The target was a ubiquitin-conjugating enzyme spm2-like protein from the scallop family, Pectinidae, or possibly one domain of it.

Target sequence: MANKGTSKGEVVVPRNFRLLHELESGEKGCGDGTVSWGLTRSDDDTLRDWTCTIIGPANSNFESRIYSVKIICDDDYPVCQPIVTFTTKINLPFVSPDGKVDVHRLVGGWNPSYTIQKILLDLRVQMRNNTRNKQPADGNFF

The starting binder was a 72-residue minibinder: SEKEELIKEVEELIEEVESFGDKRYRVILNFLKKQVKKIKESDDEEADIEYLKFMREFLKSIRKDLREKANQ

Here is the predicted structure of the unmutated complex.
């Protein structure tokens, strides 16, 4: 179970409730519909493994494609950044050849208030800023 | 005890939220039910009480949203 940091009398929202709020947001379809996030398995009692999608921006080499992203929120989330990996092949800044995202560089340094949604939207901003990057053939995966 | 009273309160909130039949909360409710089961088997009473208080407030927030939607 998540612990409360109470040594100074301050209330810290436990990791699980931060992730439950993010899960609620994803189930309600919050945002503009260009990204989605949810638990990879609905019975994941750890709230660790997330399956996410990003719709490629119009008027770009990403257009008409849906990109799959895996996000792992370990025990240190959100104090520490999550692990973010594209499972759909992509050529994009801050994404290594094996699909791993350099989250620190993507978001300009991790802040505990940042969310799964923000990470996905920031990735989509990178797609918009790099509309002519040559992409692998449609349907390729890592 | 405070823990026992909170468990009862949380279980009642789970049932009330579940009664709305809103599928958007199915995964969340199942997770919370499992967490209550773990808490009933736990010996860390003060941590359990604080966790239960977070569950209560989270469920009350969901209940408020569901009541507002039902009135539209």
């Amino acid at each position: 179970m998540a612990n409360k940091g109470t040594s100074k009398g301050e209330v810290v929202v436990p990791r699980n409730f931060r992730l439950l709020h993010e899960l609620e947001s994803g189930e309600k379809g919050c945002g503009d519909g260009t990204v989605s996030w949810g638990l990879t398995r609905s019975d994941d009692d750890t709230l660790r493994d997330w399956t996410c999608t990003i719709i490629g921006p119009a008027n770009s080499n990403f257009e008409s494609r849906i990109y799959s992203v895996k996000i792992i929120c370990d025990d240190d989330y959100p104090v520490c950044q999550p692990i973010v990996t594209f499972t759909t092949k992509i050529n994009l800044p801050f994404v290594s050849p094996d699909g791993k995202v350099d989250v620190h560089r993507l978001v300009g340094g991790w802040n505990p208030s940042y969310t799964i949604q923000k990470i996905l939207l920031d990735l989509r901003v990178q797609m918009r800023n790099n509309t002519r990057n040559k992409q692998p053939a449609d349907g390729n995966f890592f | 005890s405070e823990k026992e009273e909170l468990i009862k309160e949380v279980e009642e909130l789970i049932e009330e939220v579940e009664s709305f039949g809103d599928k958007r909360y199915r995964v969340i409710l199942n997770f919370l039910k499992k967490q209550v089961k773990k808490i009933k088997e736990s010996d860390d009473e003060e941590a359990d009480i604080e966790y239960l208080k977070f569950m209560r407030e989270f469920l009350k927030s969901i209940r408020k949203d569901l009541r507002e939607k039902a009135n539209q």

The site centred on a target helix bearing Asn16, Phe17, Leu20, His21, Leu23, Glu24, Glu27 and Lys28. It also took in the Val12 to Pro14 loop, Leu39 on a strand, and an acidic loop from Ser42 to Leu47. The binder met it with its second and third helices.

All structures were computer models, and all effects on binding were calculated from them rather than measured. Each design was built on, and compared with, the best one so far, called the template.

## Design 1: R24Y

Introduced into the starting binder, R24Y was a predicted setback for binding. Arg24, on binder helix 2, had rested against target Lys28, and tyrosine reached both Lys28 and Glu27. The wider contact did not help, perhaps because it cost a positive charge near an acidic stretch of the target.

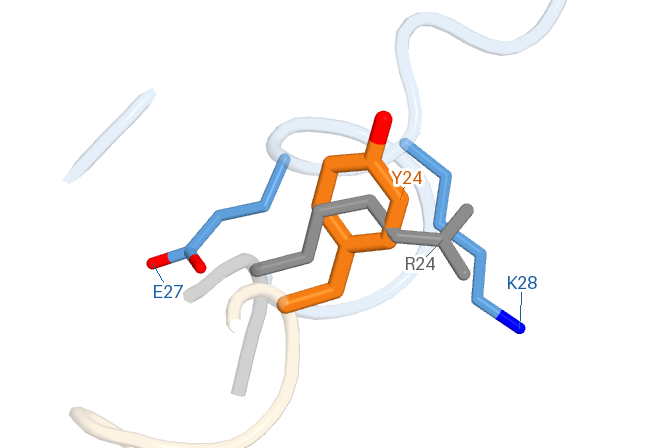
R24Y beside target Glu27 and Lys28, with the old side chain gray, the new one orange and target residues blue. Here and below, any dashes link polar atoms that lie close in one sampled model; the discussion ignores those that don't recur across predictions.

## Design 2: Q35F/F54L

The Q35F/F54L variant was predicted to leave the binder far less able to bind the target. Gln35 on helix 2 had grazed target Met1, Asn16 and Asp45, whereas phenylalanine found no stable partner. On helix 3, Leu54 kept target Val13 and Phe17 but lost Val11 and Pro14. The binder shifted, and its Tyr51 met target Val13. This design alone could not apportion the loss.

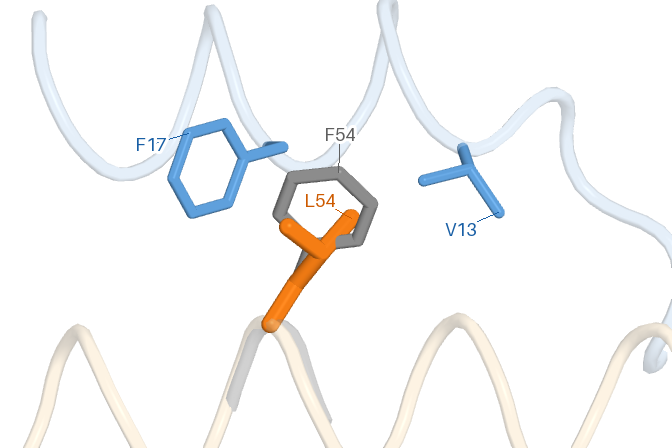
F54L near target Val13 and Phe17, with the old binder laid onto the new pose.

## Design 3: I28V

What I28V produced, in the model, was weaker binding. Ile28 on helix 2 had covered target Leu23 and Glu24, and the shorter valine gave up Glu24. Binder residues 26 and 28 gained backbone hydrogen bonds to target Glu27, and neighbouring side chains added contacts, but binder Tyr51 lost its hydrogen bond to target Asn16. Isoleucine's extra carbon probably helped seat the helix.

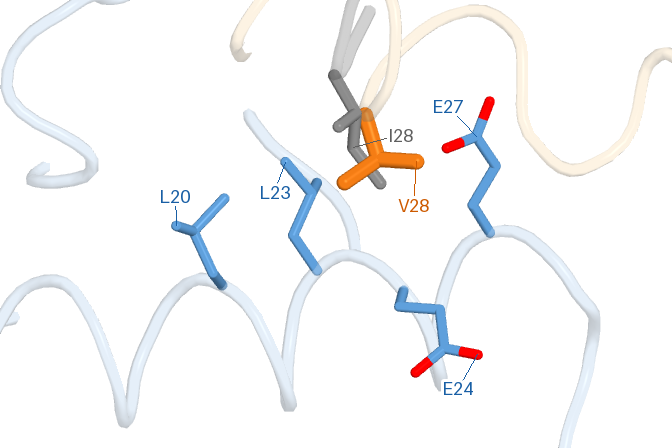
I28V with target Leu20, Leu23, Glu24 and Glu27.

## Design 4: Y51I

Per the model, binding after Y51I moved sharply downward relative to the template. Tyr51 on helix 3 had lain against target Met1, Asn16 and Phe17, with a hydrogen bond to Asn16. Isoleucine cannot make that side-chain bond, but the variant could not be placed reliably on the target, so the cause remained uncertain.

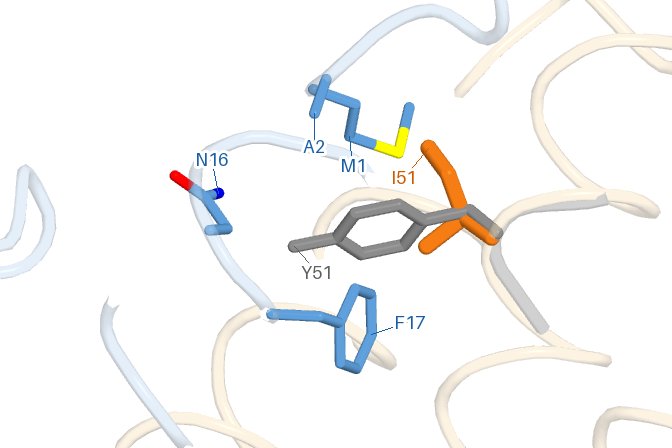
Y51I near target Met1, Asn16 and Phe17, with the variant laid onto the earlier design's pose.

## Design 5: Y25H

Y25H was a computed setback for binding. Tyr25 on helix 2 had leaned on target Glu24, and histidine kept that contact while adding a hydrogen bond. The contacts did not explain the decline, though an exposed hydrogen bond competes with water and may be worth less than a larger ring.

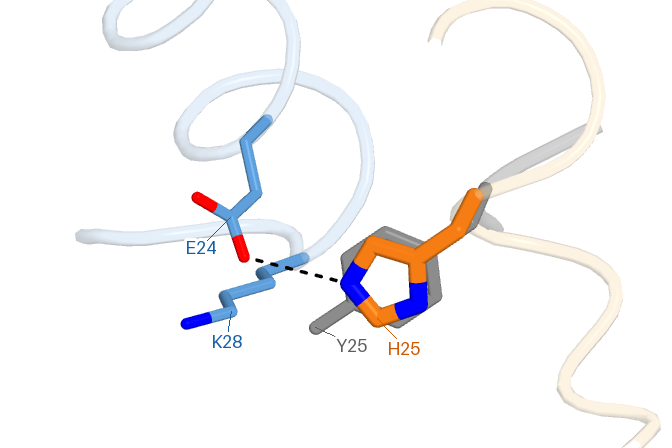
Y25H beside target Glu24 and Lys28.

## Design 6: F31V/Y51M

The F31V/Y51M variant was expected to be much less able to bind. Binder Phe31 on helix 2 had bridged target Leu20, Asp45 and Leu47, while binder Tyr51 had engaged Met1, Asn16 and Phe17. With both rings gone, no dependable binding arrangement emerged. Valine was plausibly too short to span the Leu20 and Leu47 patch, but its effect was not separated from methionine's.

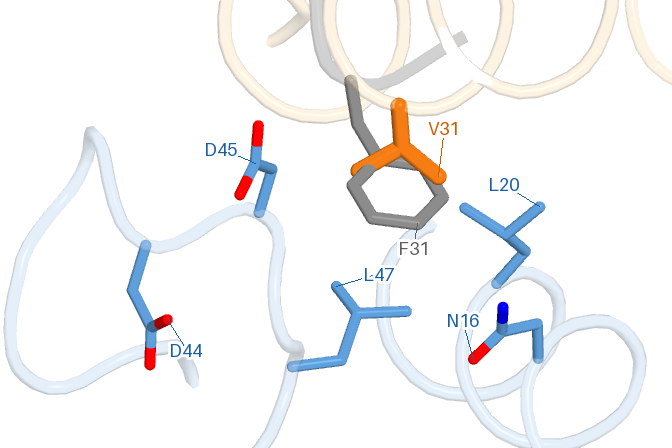
F31V among target Asn16, Leu20, Asp45 and Leu47.

## Design 7: F54L

On its own, F54L produced essentially unaltered predicted binding, and the template was kept. Leucine again held target Val13 and Phe17 while releasing Val11 and Pro14. Binder Arg24 picked up target Glu27, and binder Tyr51 picked up Val13. A smaller hydrophobic residue evidently sufficed here, which suggested that the loss in design 2 came from Q35F, alone or in combination.

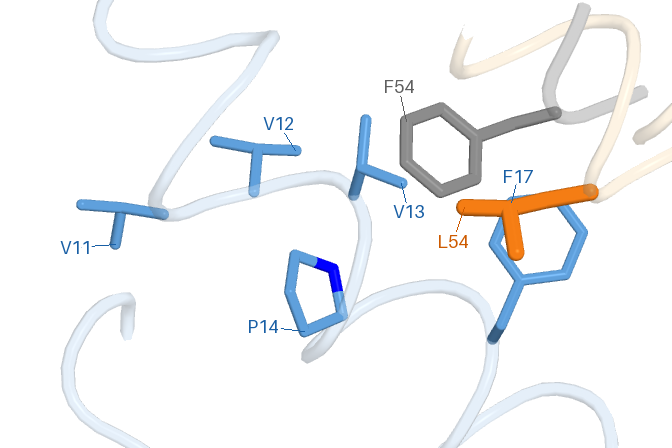
F54L against target Val11, Val13, Pro14 and Phe17.

## Design 8: Y51D

Modelled binding after Y51D moved downward relative to the template. Aspartate touched only target Met1, giving up the tyrosine's contacts with Asn16 and Phe17 and its hydrogen bond. In this template the ring appeared to be useful, although the short acid, unlike isoleucine, still allowed the binder to be placed.

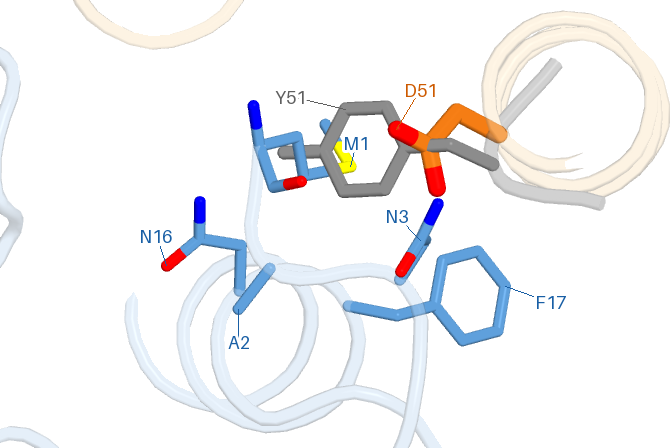
Y51D near target Met1, Asn16 and Phe17.

## Design 9: D65E

Introduced into the binder, D65E was predicted to be a neutral change and was not adopted. On helix 3, either acid formed a salt bridge with target Lys28 while sitting close to the like-charged Glu24. Binder Tyr25 gained contact with Lys28, but the longer acid apparently left attraction and repulsion in much the same balance.

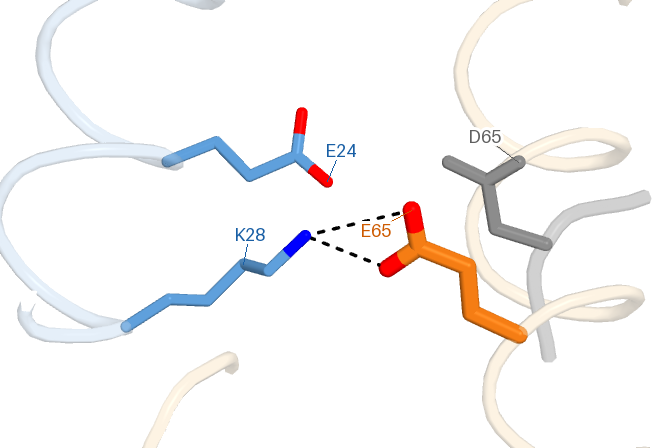
D65E with target Glu24 and Lys28.

## Design 10: F31Y

The F31Y variant was predicted to be better able to bind the target, and it became the template. Tyrosine met the same target residues as phenylalanine: Leu20, Asp45 and Leu47. These contacts did not account for the gain, but a ring tipped with a hydroxyl might suit a hydrophobic patch with a polar rim.

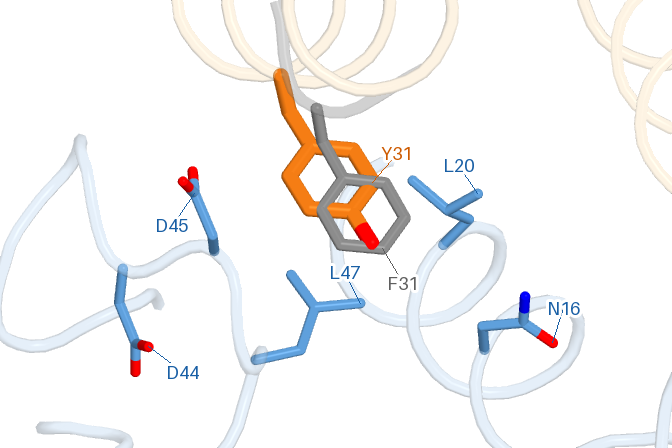
F31Y among target Asn16, Leu20, Asp45 and Leu47.

## Design 11: E50D

What E50D produced was weaker computed binding. Glu50 on helix 3 had only brushed target Ala2, Lys4 and Phe17, whereas aspartate formed a salt bridge with Lys4. That pairing lay outside the main site, near the target's N-terminus, and may have been worth little. Aspartate is also less favorable in a helix than glutamate.

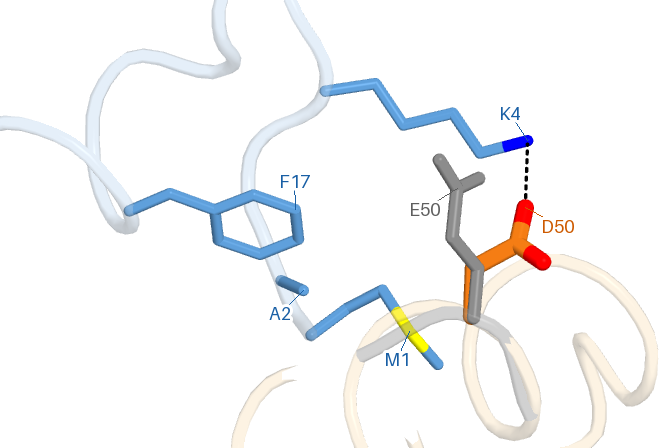
E50D near target Ala2, Lys4 and Phe17.

## Design 12: R24F/I28N

Per the model, binding after R24F/I28N fell far below the template's, and the variant had no trustworthy position on the target. Binder Arg24 had skimmed target Glu27 and Lys28, and binder Ile28 had sat against Leu23 and Glu24. Losing a charge and setting a polar amide against leucine could each have hurt, in line with designs 1 and 3.

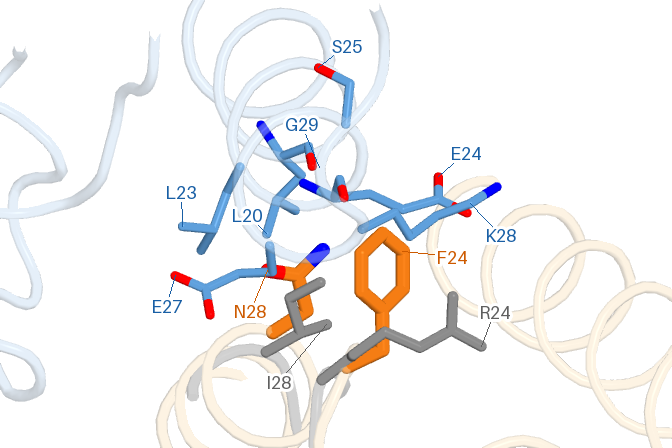
R24F/I28N near target Leu23, Glu24, Glu27 and Lys28, with the variant laid onto the earlier design's pose.

## Design 13: Q35R/F58E

Q35R/F58E was a severe predicted setback. Binder Gln35 had made only glancing contact with target Asp45, while Phe58 on helix 3 had covered Leu20, His21 and Glu24. The model could not settle on a complex. An acid facing Leu20 and Glu24 would be chemically ill suited, though a contribution from Arg35 could not be excluded.

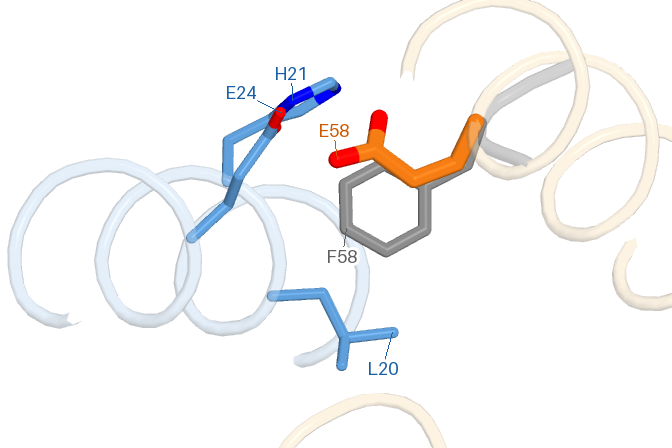
F58E near target Leu20, His21 and Glu24, with the variant laid onto the earlier design's pose.

## Design 14: V27S/E50G

The V27S/E50G variant was computed to be far less able to bind. Ser27 on helix 2 touched target Ser42, as valine had, and binder Gly50 retained only a faint contact with target Phe17. Such small contact changes did not explain the loss. Serine offers less nonpolar surface and glycine tends to destabilize helices, so either could have mattered.

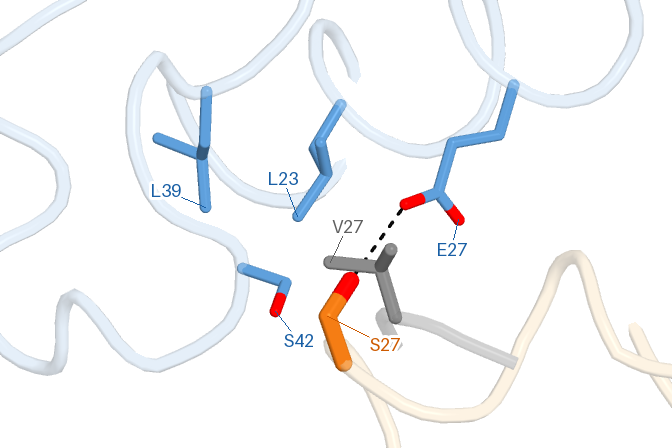
V27S with target Leu23, Glu27, Leu39 and Ser42.

## Design 15: Y31F/L32D

Y31F/L32D produced much weaker modelled binding. The restored binder Phe31 kept target Leu20, Asp45 and Leu47 and added Asn16. Next to it on helix 2, Leu32 had pressed against target Leu20, which aspartate scarcely reached, although binder Ile28 gained that contact. Undoing F31Y presumably cost something, and a charge beside Leu20 probably deepened the loss.

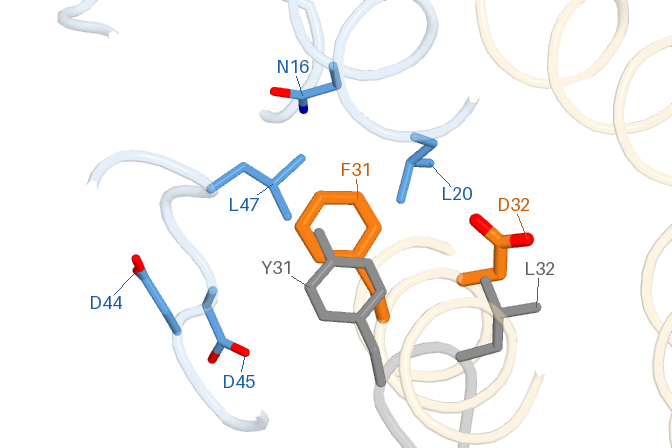
Y31F/L32D with target Asn16, Leu20, Asp45 and Leu47.

## Design 16: F54I/I62R

Predicted binding after F54I/I62R dropped steeply. In this template, binder Phe54 had contacted target Phe17, Leu20 and His21, and isoleucine kept only Phe17. Binder Ile62 on helix 3 had hardly reached target Glu24, and arginine formed a salt bridge with it. However, binder Asp65 lost both its bridge to target Lys28 and its proximity to Glu24. Binder Val27 gained target Leu23. Thinner hydrophobic contact and rearranged charges were both possible causes.

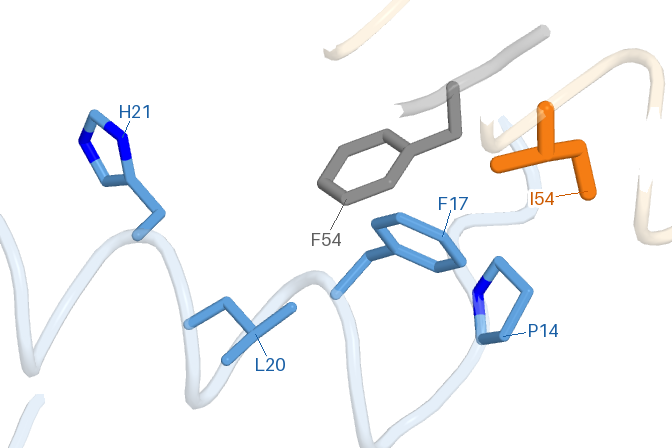
F54I with target Pro14, Phe17, Leu20 and His21.

## Design 17: Y51D

Introduced into the Tyr31 template, Y51D was a predicted improvement and was carried forward. Here binder Tyr51 had touched target Asn16 and Phe17 without its earlier hydrogen bond. Aspartate only grazed Phe17, and binder Phe54 gained target Val13. The same substitution had lowered predicted binding in design 8. With F31Y in place, Tyr51 may have had less to contribute, and removing it may have let Phe54 settle better.

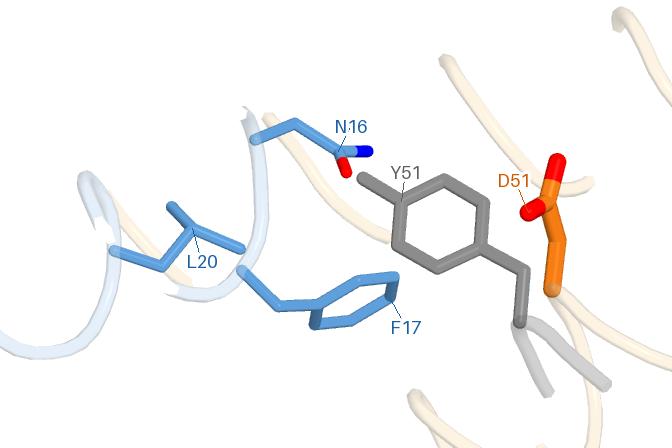
Y51D near target Asn16, Phe17 and Leu20.

## Design 18: R24A/Y25E

The R24A/Y25E variant was expected to bind far less well. Binder Arg24 had rested on target Glu27 and Lys28, while alanine only just reached Glu27. Binder Tyr25 had lain against target Glu24, and glutamate put a like charge there instead. Together, the substitutions removed bulk and made the binder more negative beside an acidic surface, a likely source of repulsion.

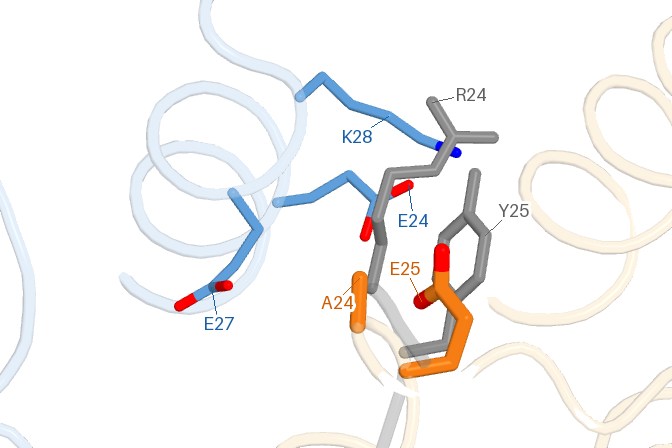
R24A/Y25E with target Glu24, Glu27 and Lys28.

## Design 19: V27T/K34R

What V27T/K34R produced was tighter predicted binding, and both substitutions were kept. Binder Thr27, similar in shape to valine, maintained the contact with target Ser42. Arg34 on helix 2 preserved lysine's salt bridge to target Asp45 and also lay against Asp43 and Asp45. Binder Lys38 gained a bridge to Asp45 as well. Arginine's broad charged group seemed well suited to the acidic loop, but neither substitution was tested alone.

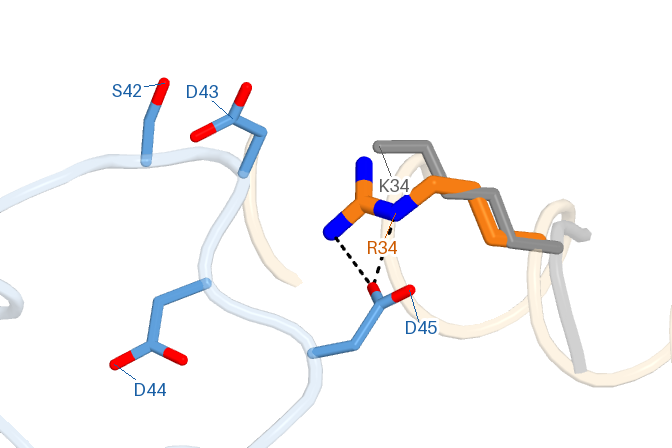
K34R beside target Ser42, Asp43, Asp44 and Asp45.

## The resulting binder

Design 19 was the best overall, carrying V27T/F31Y/K34R/Y51D. Its predicted binding was far better than the starting binder's, and its interface was modelled with confidence. In this complex, binder Tyr31 also formed a hydrogen bond to target Asn16, the partner once held by Tyr51.

Final sequence: SEKEELIKEVEELIEEVESFGDKRYRTILNYLKRQVKKIKESDDEEADIEDLKFMREFLKSIRKDLREKANQ

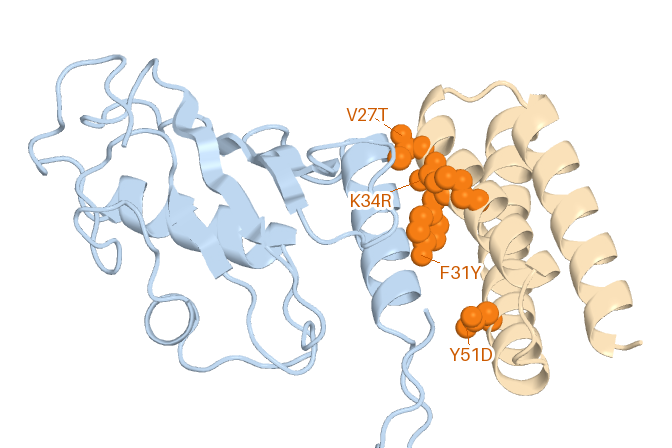
The final complex, with the target pale blue, the binder pale orange and the side chains that differ from the start as orange spheres.

## What the predictions favored

The predictions favored hydrophobic coverage of the target helix. Binder Phe54, Met55 and Phe58 covered target Pro14, Phe17, Leu20 and His21, with leucine tolerated at 54 in the starting binder. Isoleucine was preferred to valine at binder position 28, against target Leu23 and Glu24. Tyrosine did best at 31, where it joined the Leu20 and Leu47 patch to polar Asn16.

Around that core, they favored positive side chains at binder positions 34 and 38 facing target Asp45, with Arg34 accompanied by Thr27 against Ser42. Arg24 and Tyr25 suited the target's Glu24 to Lys28 stretch, and either acid served at binder position 65 opposite Lys28. Aspartate was preferred to tyrosine at 51 only once Tyr31 was present.

Designs that put polar or charged residues at binder positions 28, 32 or 58, an acid at 25, or glycine at 50 all fared much worse, as did those replacing Gln35, though each carried a second substitution. A new hydrogen bond or salt bridge was no guarantee of a predicted gain, and the safer course was to preserve the hydrophobic core while matching charges at its edge.